# Reshaping a nanobody against a Streptomyces zinc-finger domain protein

The surface this nanobody covers is a mix of strands and loops, with exposed hydrophobic side chains near the N-terminus, a glycine-rich turn and several charged residues. It belongs to a transcription factor zinc-finger domain-containing protein from Streptomyces, possibly just one domain of it.

Target: MAPVWPVCPCCEQMFVQVYRFKDGGEPFLLCTECEAFWWPDAVVGEGTALLLDDVVAERLGVADGRVWTGRTWSDVLEPQE

Starting nanobody: QVQLQESGGGLVQAGGSLRLSCAASGSTDRLIWMGWYRQAPGKEREFVAGINDDGLTSYADSVKGRFTISRDNDTVYLQMNSLKPEDTAVYYCAAVYVGYYPPPVLRRYWGQGTQVTVSS

Modelled complex:
């Protein structure tokens, strides 16, 4: 099935997808190739992207280089069906 | 497009219970998430609980075990048990909508808020 979302404006390698954090909160948009991240209401564009590692670091209260030490993506986030 | 109407707020003694409701109307077939936030005077709005369209729930740590979110069609409920004075706030319903034009985005809608006051 064709994706509903556009190709990621940052890398042009993957469609933007809807994801959610397993510990709760609102769904968000993610490019799984370059890890560009957008909260709801953000205009999807290169200049508006956040980085997944920065968002997760802030959410978990850990240093950026430690985000994936001892954990994987599937421990923290999952696709919104 | 989407309107959210909260109800169920009020004054309750500490230890009591309240049940908030939020009915969504309009173009609700594209809602993928609904939830509750709250805002006490002088504080930032904070997440309370959420539920997505497949029933996955999430809660802020401060309310886990006391609050339960549930959904029936386009209405979401927040059952609040063992209420504490620090739960006093305006509670806002929120919904996330998938917009396709132009360009596709996630849009967030807010209700008007309902006051919850917990007296000691």

Numbering is sequential along each chain, with no antibody scheme. Every structure and binding outcome here is a computed prediction, not a measurement. Each candidate mutates the running best, initially the starting nanobody, and is compared with it.

## I32Q and S58N

The first candidate has I to Q at position 32 (CDR1) and S to N at position 58 (CDR2). Binder I32 rests on target P27, while S58 touches target G24 and hydrogen-bonds to the G25 backbone.

In this variant, the predicted interaction is roughly preserved, and the starting design stays. The pose shifts, putting Q32 against target Q80 and N58 against target D23 and G24. The new contacts may simply offset the lost ones.

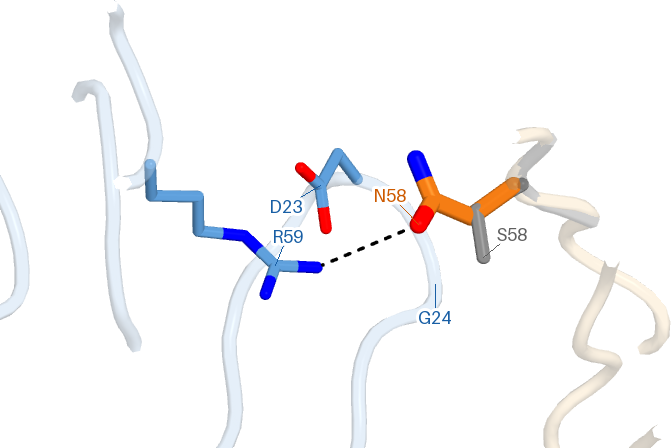
S58N near target D23, G24 and R59, with the old binder laid onto the new pose, the old side chain gray, the new one orange and target residues blue. Dashes in these pictures mark polar contacts in a single prediction; the description keeps to bonds found in a majority of the models.

## L56F, Y59Q, P104D and L106G

Next come L to F at position 56, Y to Q at 59, P to D at 104 and L to G at 106. In CDR2, L56 leans on target R20 and Y59 grazes D23. In CDR3, P104 contacts target W5 and P6, while L106 nestles among W5, F28, L29 and P40.

Versus the running best, this variant is probably a much weaker binder. No reliable pose emerges. Removing leucine and adding charge on a hydrophobic patch are plausible causes, though neither is isolated.

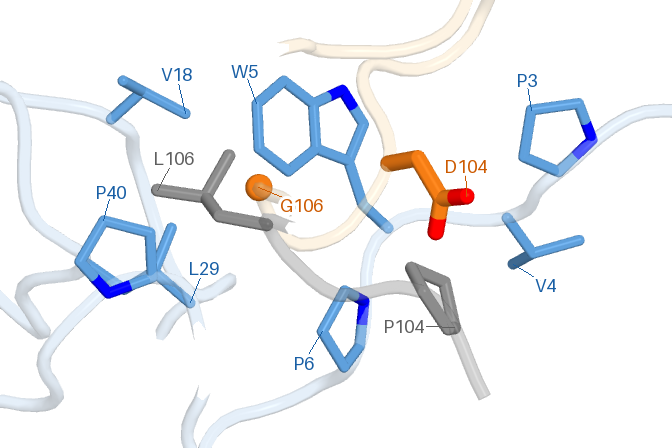
L106G and P104D near target W5, P6, L29 and P40.

## G99S and Y100W

This candidate changes G to S at position 99 and Y to W at position 100. Neither CDR3 residue has a steady target contact.

The model suggests that it binds more strongly, making it the running best. Both new residues also lack steady contacts, although binder P104 now reaches target P3. A change in loop shape is possible, but the contacts don't really explain the gain.

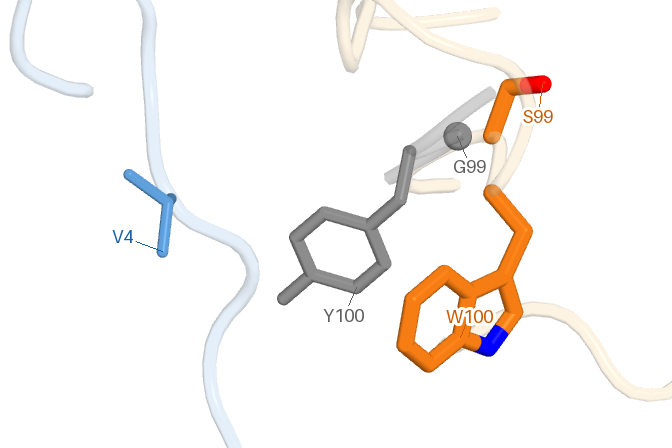
Y100W and G99S with target V4.

## I32Y, Y97F, W100Y and L106V

Here we have I to Y at position 32, Y to F at 97, W to Y at 100 and L to V at 106. Binder I32 contacts target P27 and Q80, and L106 occupies the patch around target F28 and L29. Y97 and W100 make no lasting contact.

With these mutations, the binder is expected to engage far less readily, and its placement is uncertain. Valine may be too short for that patch, but the other mutations could also be responsible.

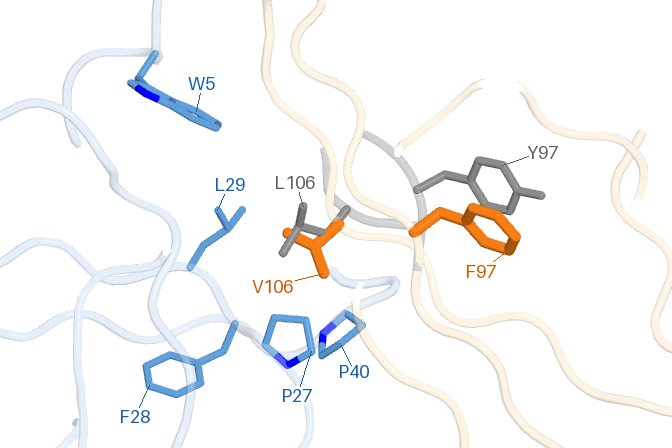
L106V and Y97F near target W5, F28, L29 and P40.

## I32N, V98I, R107K and R108W

The mutations are I to N at position 32, V to I at 98, R to K at 107 and R to W at 108. Binder I32 touches target P27 and Q80, V98 touches P3 and W5, and R107 brushes D41. Binder R108 forms a salt bridge with target E26.

The predicted interaction is greatly weakened, with no dependable pose. Tryptophan cannot replace that salt bridge, which may be part of the cost.

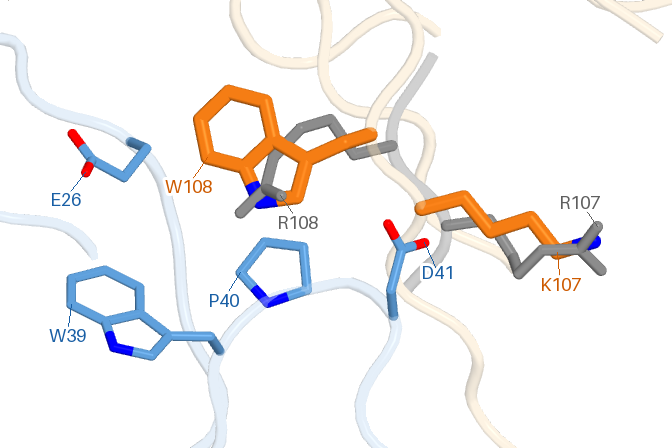
R108W and R107K near target E26, P40 and D41.

## W100Y, Y101S, P102G and P104V

This CDR3 candidate has W to Y at position 100, Y to S at 101, P to G at 102 and P to V at 104. Only P104 has steady contacts, with target P3, V4 and W5.

Versus the running best, it is probably the stronger binder, so all four mutations carry forward. Binder Y100 touches target P3 and hydrogen-bonds to E81. V104 lies against target P3 and W5 and makes a backbone hydrogen bond with V4. Unlike proline, valine has a backbone NH to donate, which may help, although the credit belongs to the set.

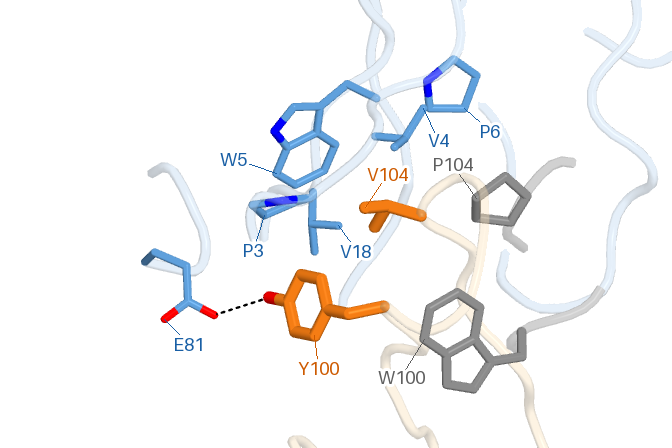
P104V and W100Y near target P3, V4, W5 and E81.

## V104W and R108Y

Now we change V to W at position 104 and R to Y at position 108. Binder V104 sits along target P3, V4 and W5, and R108 currently rests on target P40.

The model suggests far weaker binding and cannot settle on a pose. Tryptophan may crowd the backbone pairing, or losing arginine near target E26 and D41 may hurt.

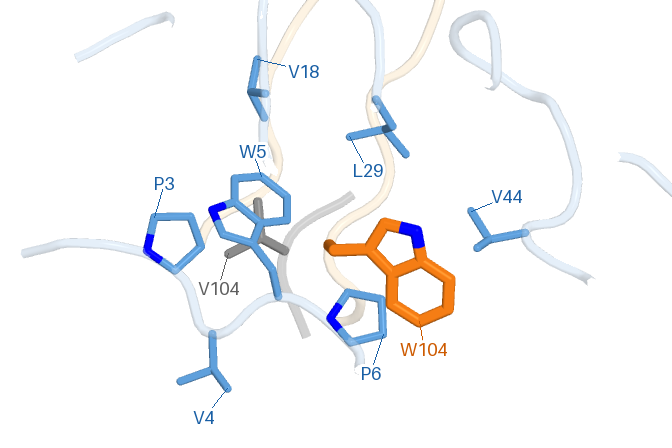
V104W near target P3, V4, W5 and V18.

## L56R

The single mutation is L to R at position 56, where the CDR2 leucine touches target G24.

The binder is now expected to engage more readily, and this becomes the running best. R56 forms a salt bridge with target E78, lies against K22 and hydrogen-bonds to its backbone. These gains apparently outweigh sitting near the like charge of target R20. Farther away, binder G102 gains backbone hydrogen bonds with target A2 and V4.

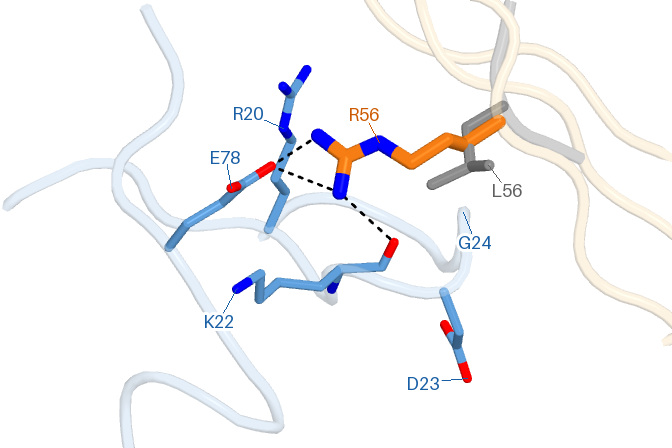
L56R among target R20, K22, G24 and E78.

## D53N

This candidate has D to N at position 53. The binder's aspartate forms a salt bridge with target R20 and a hydrogen bond with Q80.

In this variant, the predicted interaction is sharply weakened. N53 loses both and only skims target Q80 and E81. Since asparagine is nearly the same size, the missing negative charge is the likely reason.

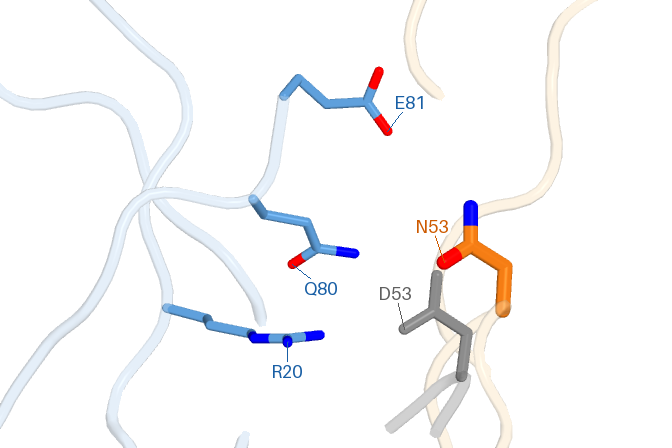
D53N near target R20, Q80 and E81.

## R56L and G102P

Two reversions come together: R to L at position 56 and G to P at position 102. Binder R56 engages target K22 and E78, while G102 pairs with the backbone of target A2 and V4.

Versus the running best, this is probably the weaker binder. The pose shifts, L56 settles on target R20, and P102 hardly reaches target P6. Both positions lose their polar contacts, so both may contribute.

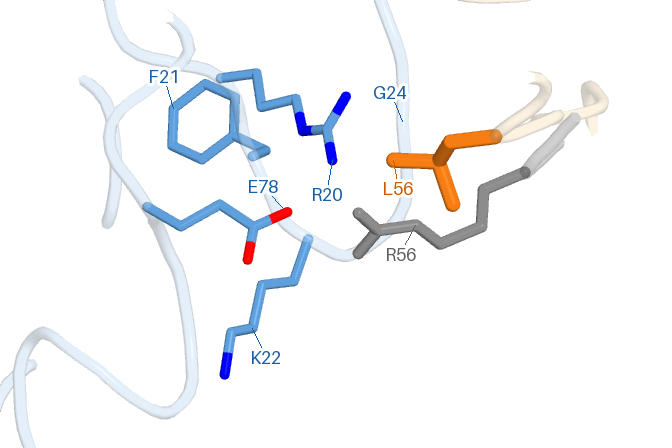
R56L near target R20, K22 and E78.

## S101G and G102S

This swap is S to G at position 101 and G to S at position 102. Binder S101 grazes target M1 and A2, next to G102's backbone bonds with A2 and V4.

The model suggests weaker binding. G101 takes over the bond to target V4 and S102 rests against that valine, but the A2 bond disappears. The glycine's exact location seems to matter.

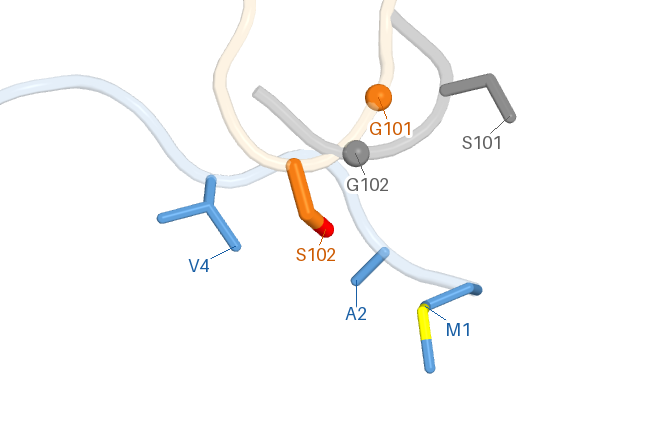
G102S and S101G beside target M1, A2 and V4.

## I32L and G102V

Here the mutations are I to L at position 32 and G to V at position 102. Binder I32 touches target P27 and Q80, and G102 bonds to the target's N-terminal backbone.

The binder is expected to engage less readily. L32 keeps the same partners, whereas V102 touches target V4 without the backbone bonds. That points to position 102, where a branched residue may resist the shape glycine adopts.

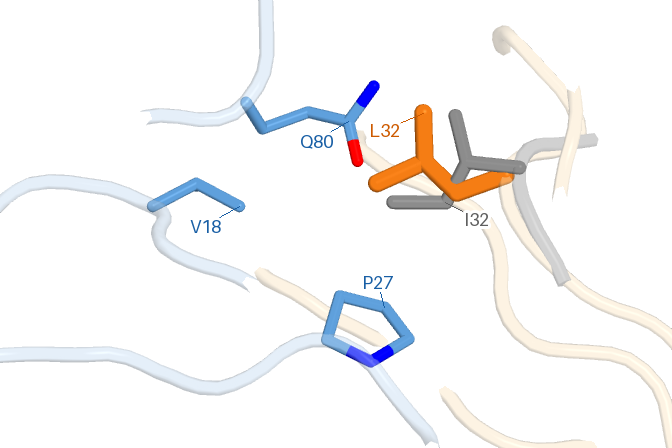
I32L near target V18, P27 and Q80.

## N52K and R56N

In CDR2 we change N to K at position 52 and R to N at position 56. Binder N52 only brushes target R20 and G24, while R56 holds target K22 and E78.

The predicted interaction is greatly weakened. K52 takes over the salt bridge to target E78 and bonds to the F21 and K22 backbone, also close to R20, while N56 makes little contact. The contacts don't explain so large a drop, but relocating the charge appears to be no substitute for R56.

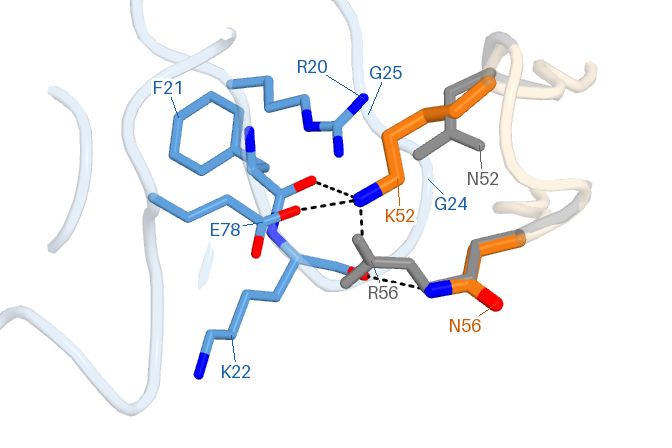
N52K and R56N near target R20, F21, K22 and E78.

## V104I

This candidate has V to I at position 104. The binder's valine contacts target P3 and W5 and pairs with the V4 backbone.

Versus the running best, it is probably the weaker binder. I104 keeps those contacts, but binder G102 loses its bond to target A2. The extra carbon may nudge the loop out of position.

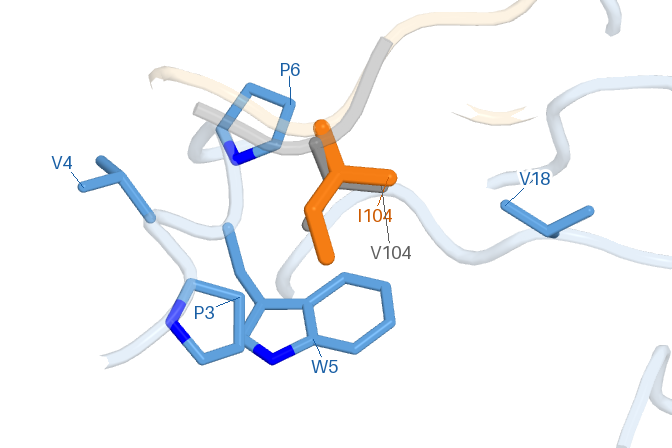
V104I beside target P3, V4 and W5.

## N52Y and P103S

Next are N to Y at position 52 and P to S at position 103. Both binder residues make only glancing contact, N52 with target R20 and G24, and P103 with V4.

The model suggests weaker binding. Y52 spreads over target R20, G25 and P27, and S103 touches target P6. However, binder D53 loses its salt bridge to target R20, perhaps because the tyrosine gets in the way.

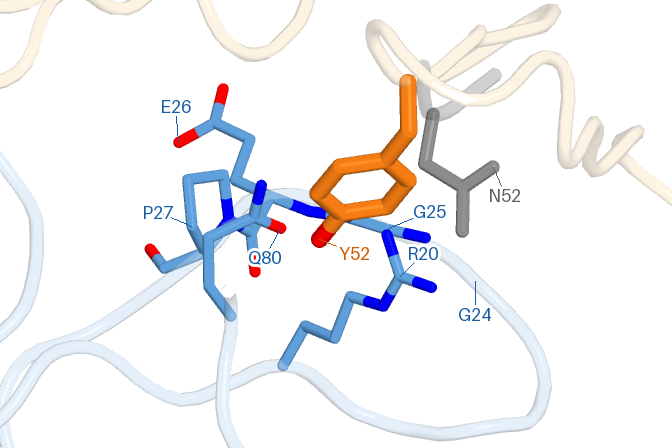
N52Y near target R20, G25 and P27.

## W33Y and S101T

The mutations are W to Y at position 33 and S to T at position 101. Binder W33 covers target G25, E26 and P27 and hydrogen-bonds to the G24 and G25 backbone. S101 grazes target M1 and A2.

The binder is expected to engage about as before, so the running best stays. T101 has no steady contact. Y33 covers the same residues without the hydrogen bonds, while binder N52 gains one to target G25. Aromatic coverage may be the main requirement here.

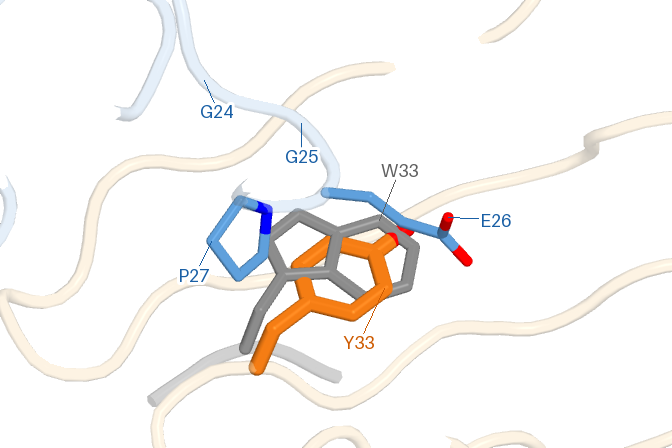
W33Y against target G24, G25, E26 and P27.

## G102P

This time G to P at position 102 comes alone, replacing the binder residue that pairs with target A2 and V4.

The predicted interaction is weakened. P102 touches target V4 but loses the backbone bonds. Proline lacks an NH, yet serine and valine also lose these bonds, so glycine's small size and flexibility are the likelier common explanation.

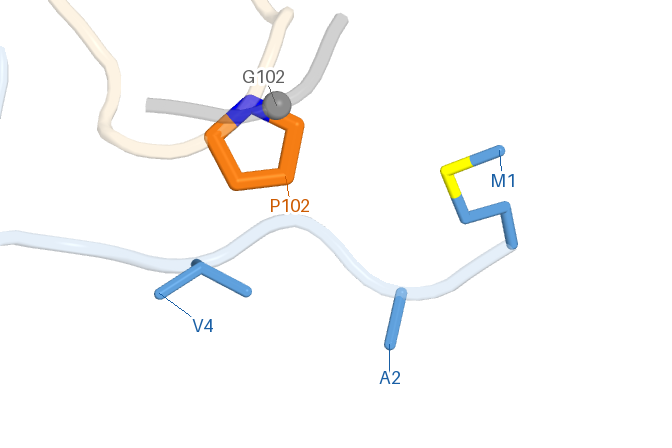
G102P beside target M1, A2 and V4.

## I32L and P103W

This candidate pairs I to L at position 32 with P to W at position 103. Binder I32 rests on target P27 and Q80, and P103 scarcely reaches target V4.

Versus the running best, it is probably the stronger binder, and both mutations are kept. L32 has the same partners, while W103 lies across target V4, W5 and P6. That added hydrophobic contact is the likely source of the gain, though neither mutation is tested alone.

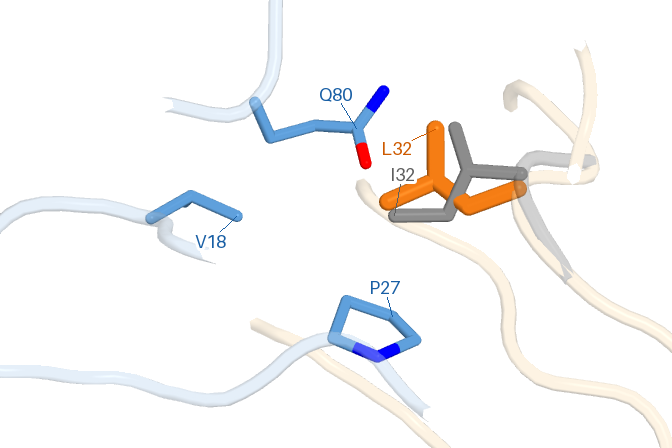
I32L beside target V18, P27 and Q80.

## R30Y, N52D, D54R and V96L

Here we have R to Y at position 30, N to D at 52, D to R at 54 and V to L at 96. Binder R30 hydrogen-bonds to the target E81 backbone, and N52 brushes target R20 and G24. D54 forms a salt bridge with target R20, and V96 touches P27 and P40.

The model suggests far weaker binding. In a shifted pose, Y30 meets target M1 and P3, D52 bonds to Q80, and L96 adds contact with E26. R54 barely reaches target E81. Reversing a charge that faced target R20 is a reasonable suspect.

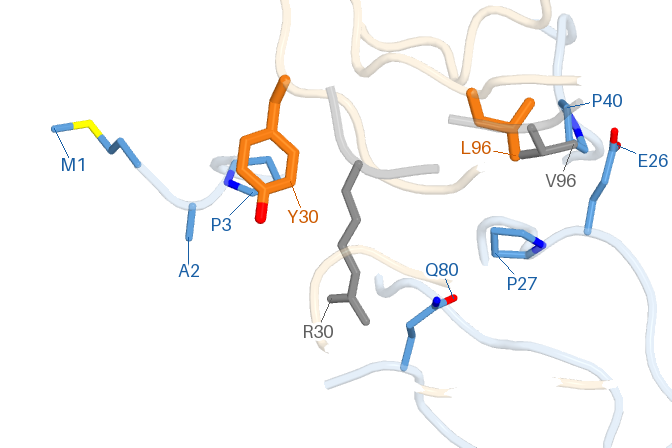
V96L and R30Y near target M1, P3, E26, P27 and P40.

## What the predictions favor

The overall best is the candidate that adds I32L and P103W. It has a confidently modelled interface and is predicted to bind far better than the start. It also carries L56R, G99S, Y101S, P102G and P104V, with position 100 back to tyrosine.

Final nanobody: QVQLQESGGGLVQAGGSLRLSCAASGSTDRLLWMGWYRQAPGKEREFVAGINDDGRTSYADSVKGRFTISRDNDTVYLQMNSLKPEDTAVYYCAAVYVSYSGWVVLRRYWGQGTQVTVSS

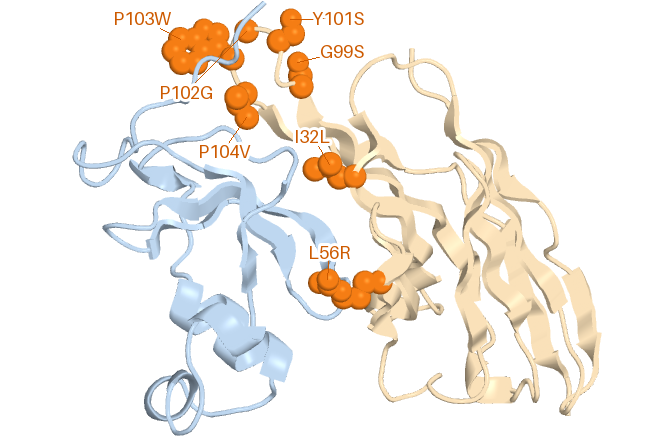
The final complex, with the target pale blue, the binder pale orange and side chains that differ from the start as orange spheres.

Along the target's N-terminus, the predictions favor backbone pairing with hydrophobic cover: glycine at binder position 102, a large aromatic at 103 and a compact valine at 104. Around target R20 and E78, they favor complementary charges, with aspartate at binder position 53 and arginine at 56. Binder D54 also pairs with target R20.

The target's G25 to P27 stretch suits an aromatic at binder position 33 and an aliphatic residue at 32. Binder L106 on the hydrophobic patch and R108 beside target E26 look worth keeping, although they were only changed alongside other residues.

The predictions argue against neutralizing binder D53, adding a side chain at 102 or enlarging 104. Large residues at 52 also look risky: they add contacts, but both candidates carrying them are predicted to bind more weakly.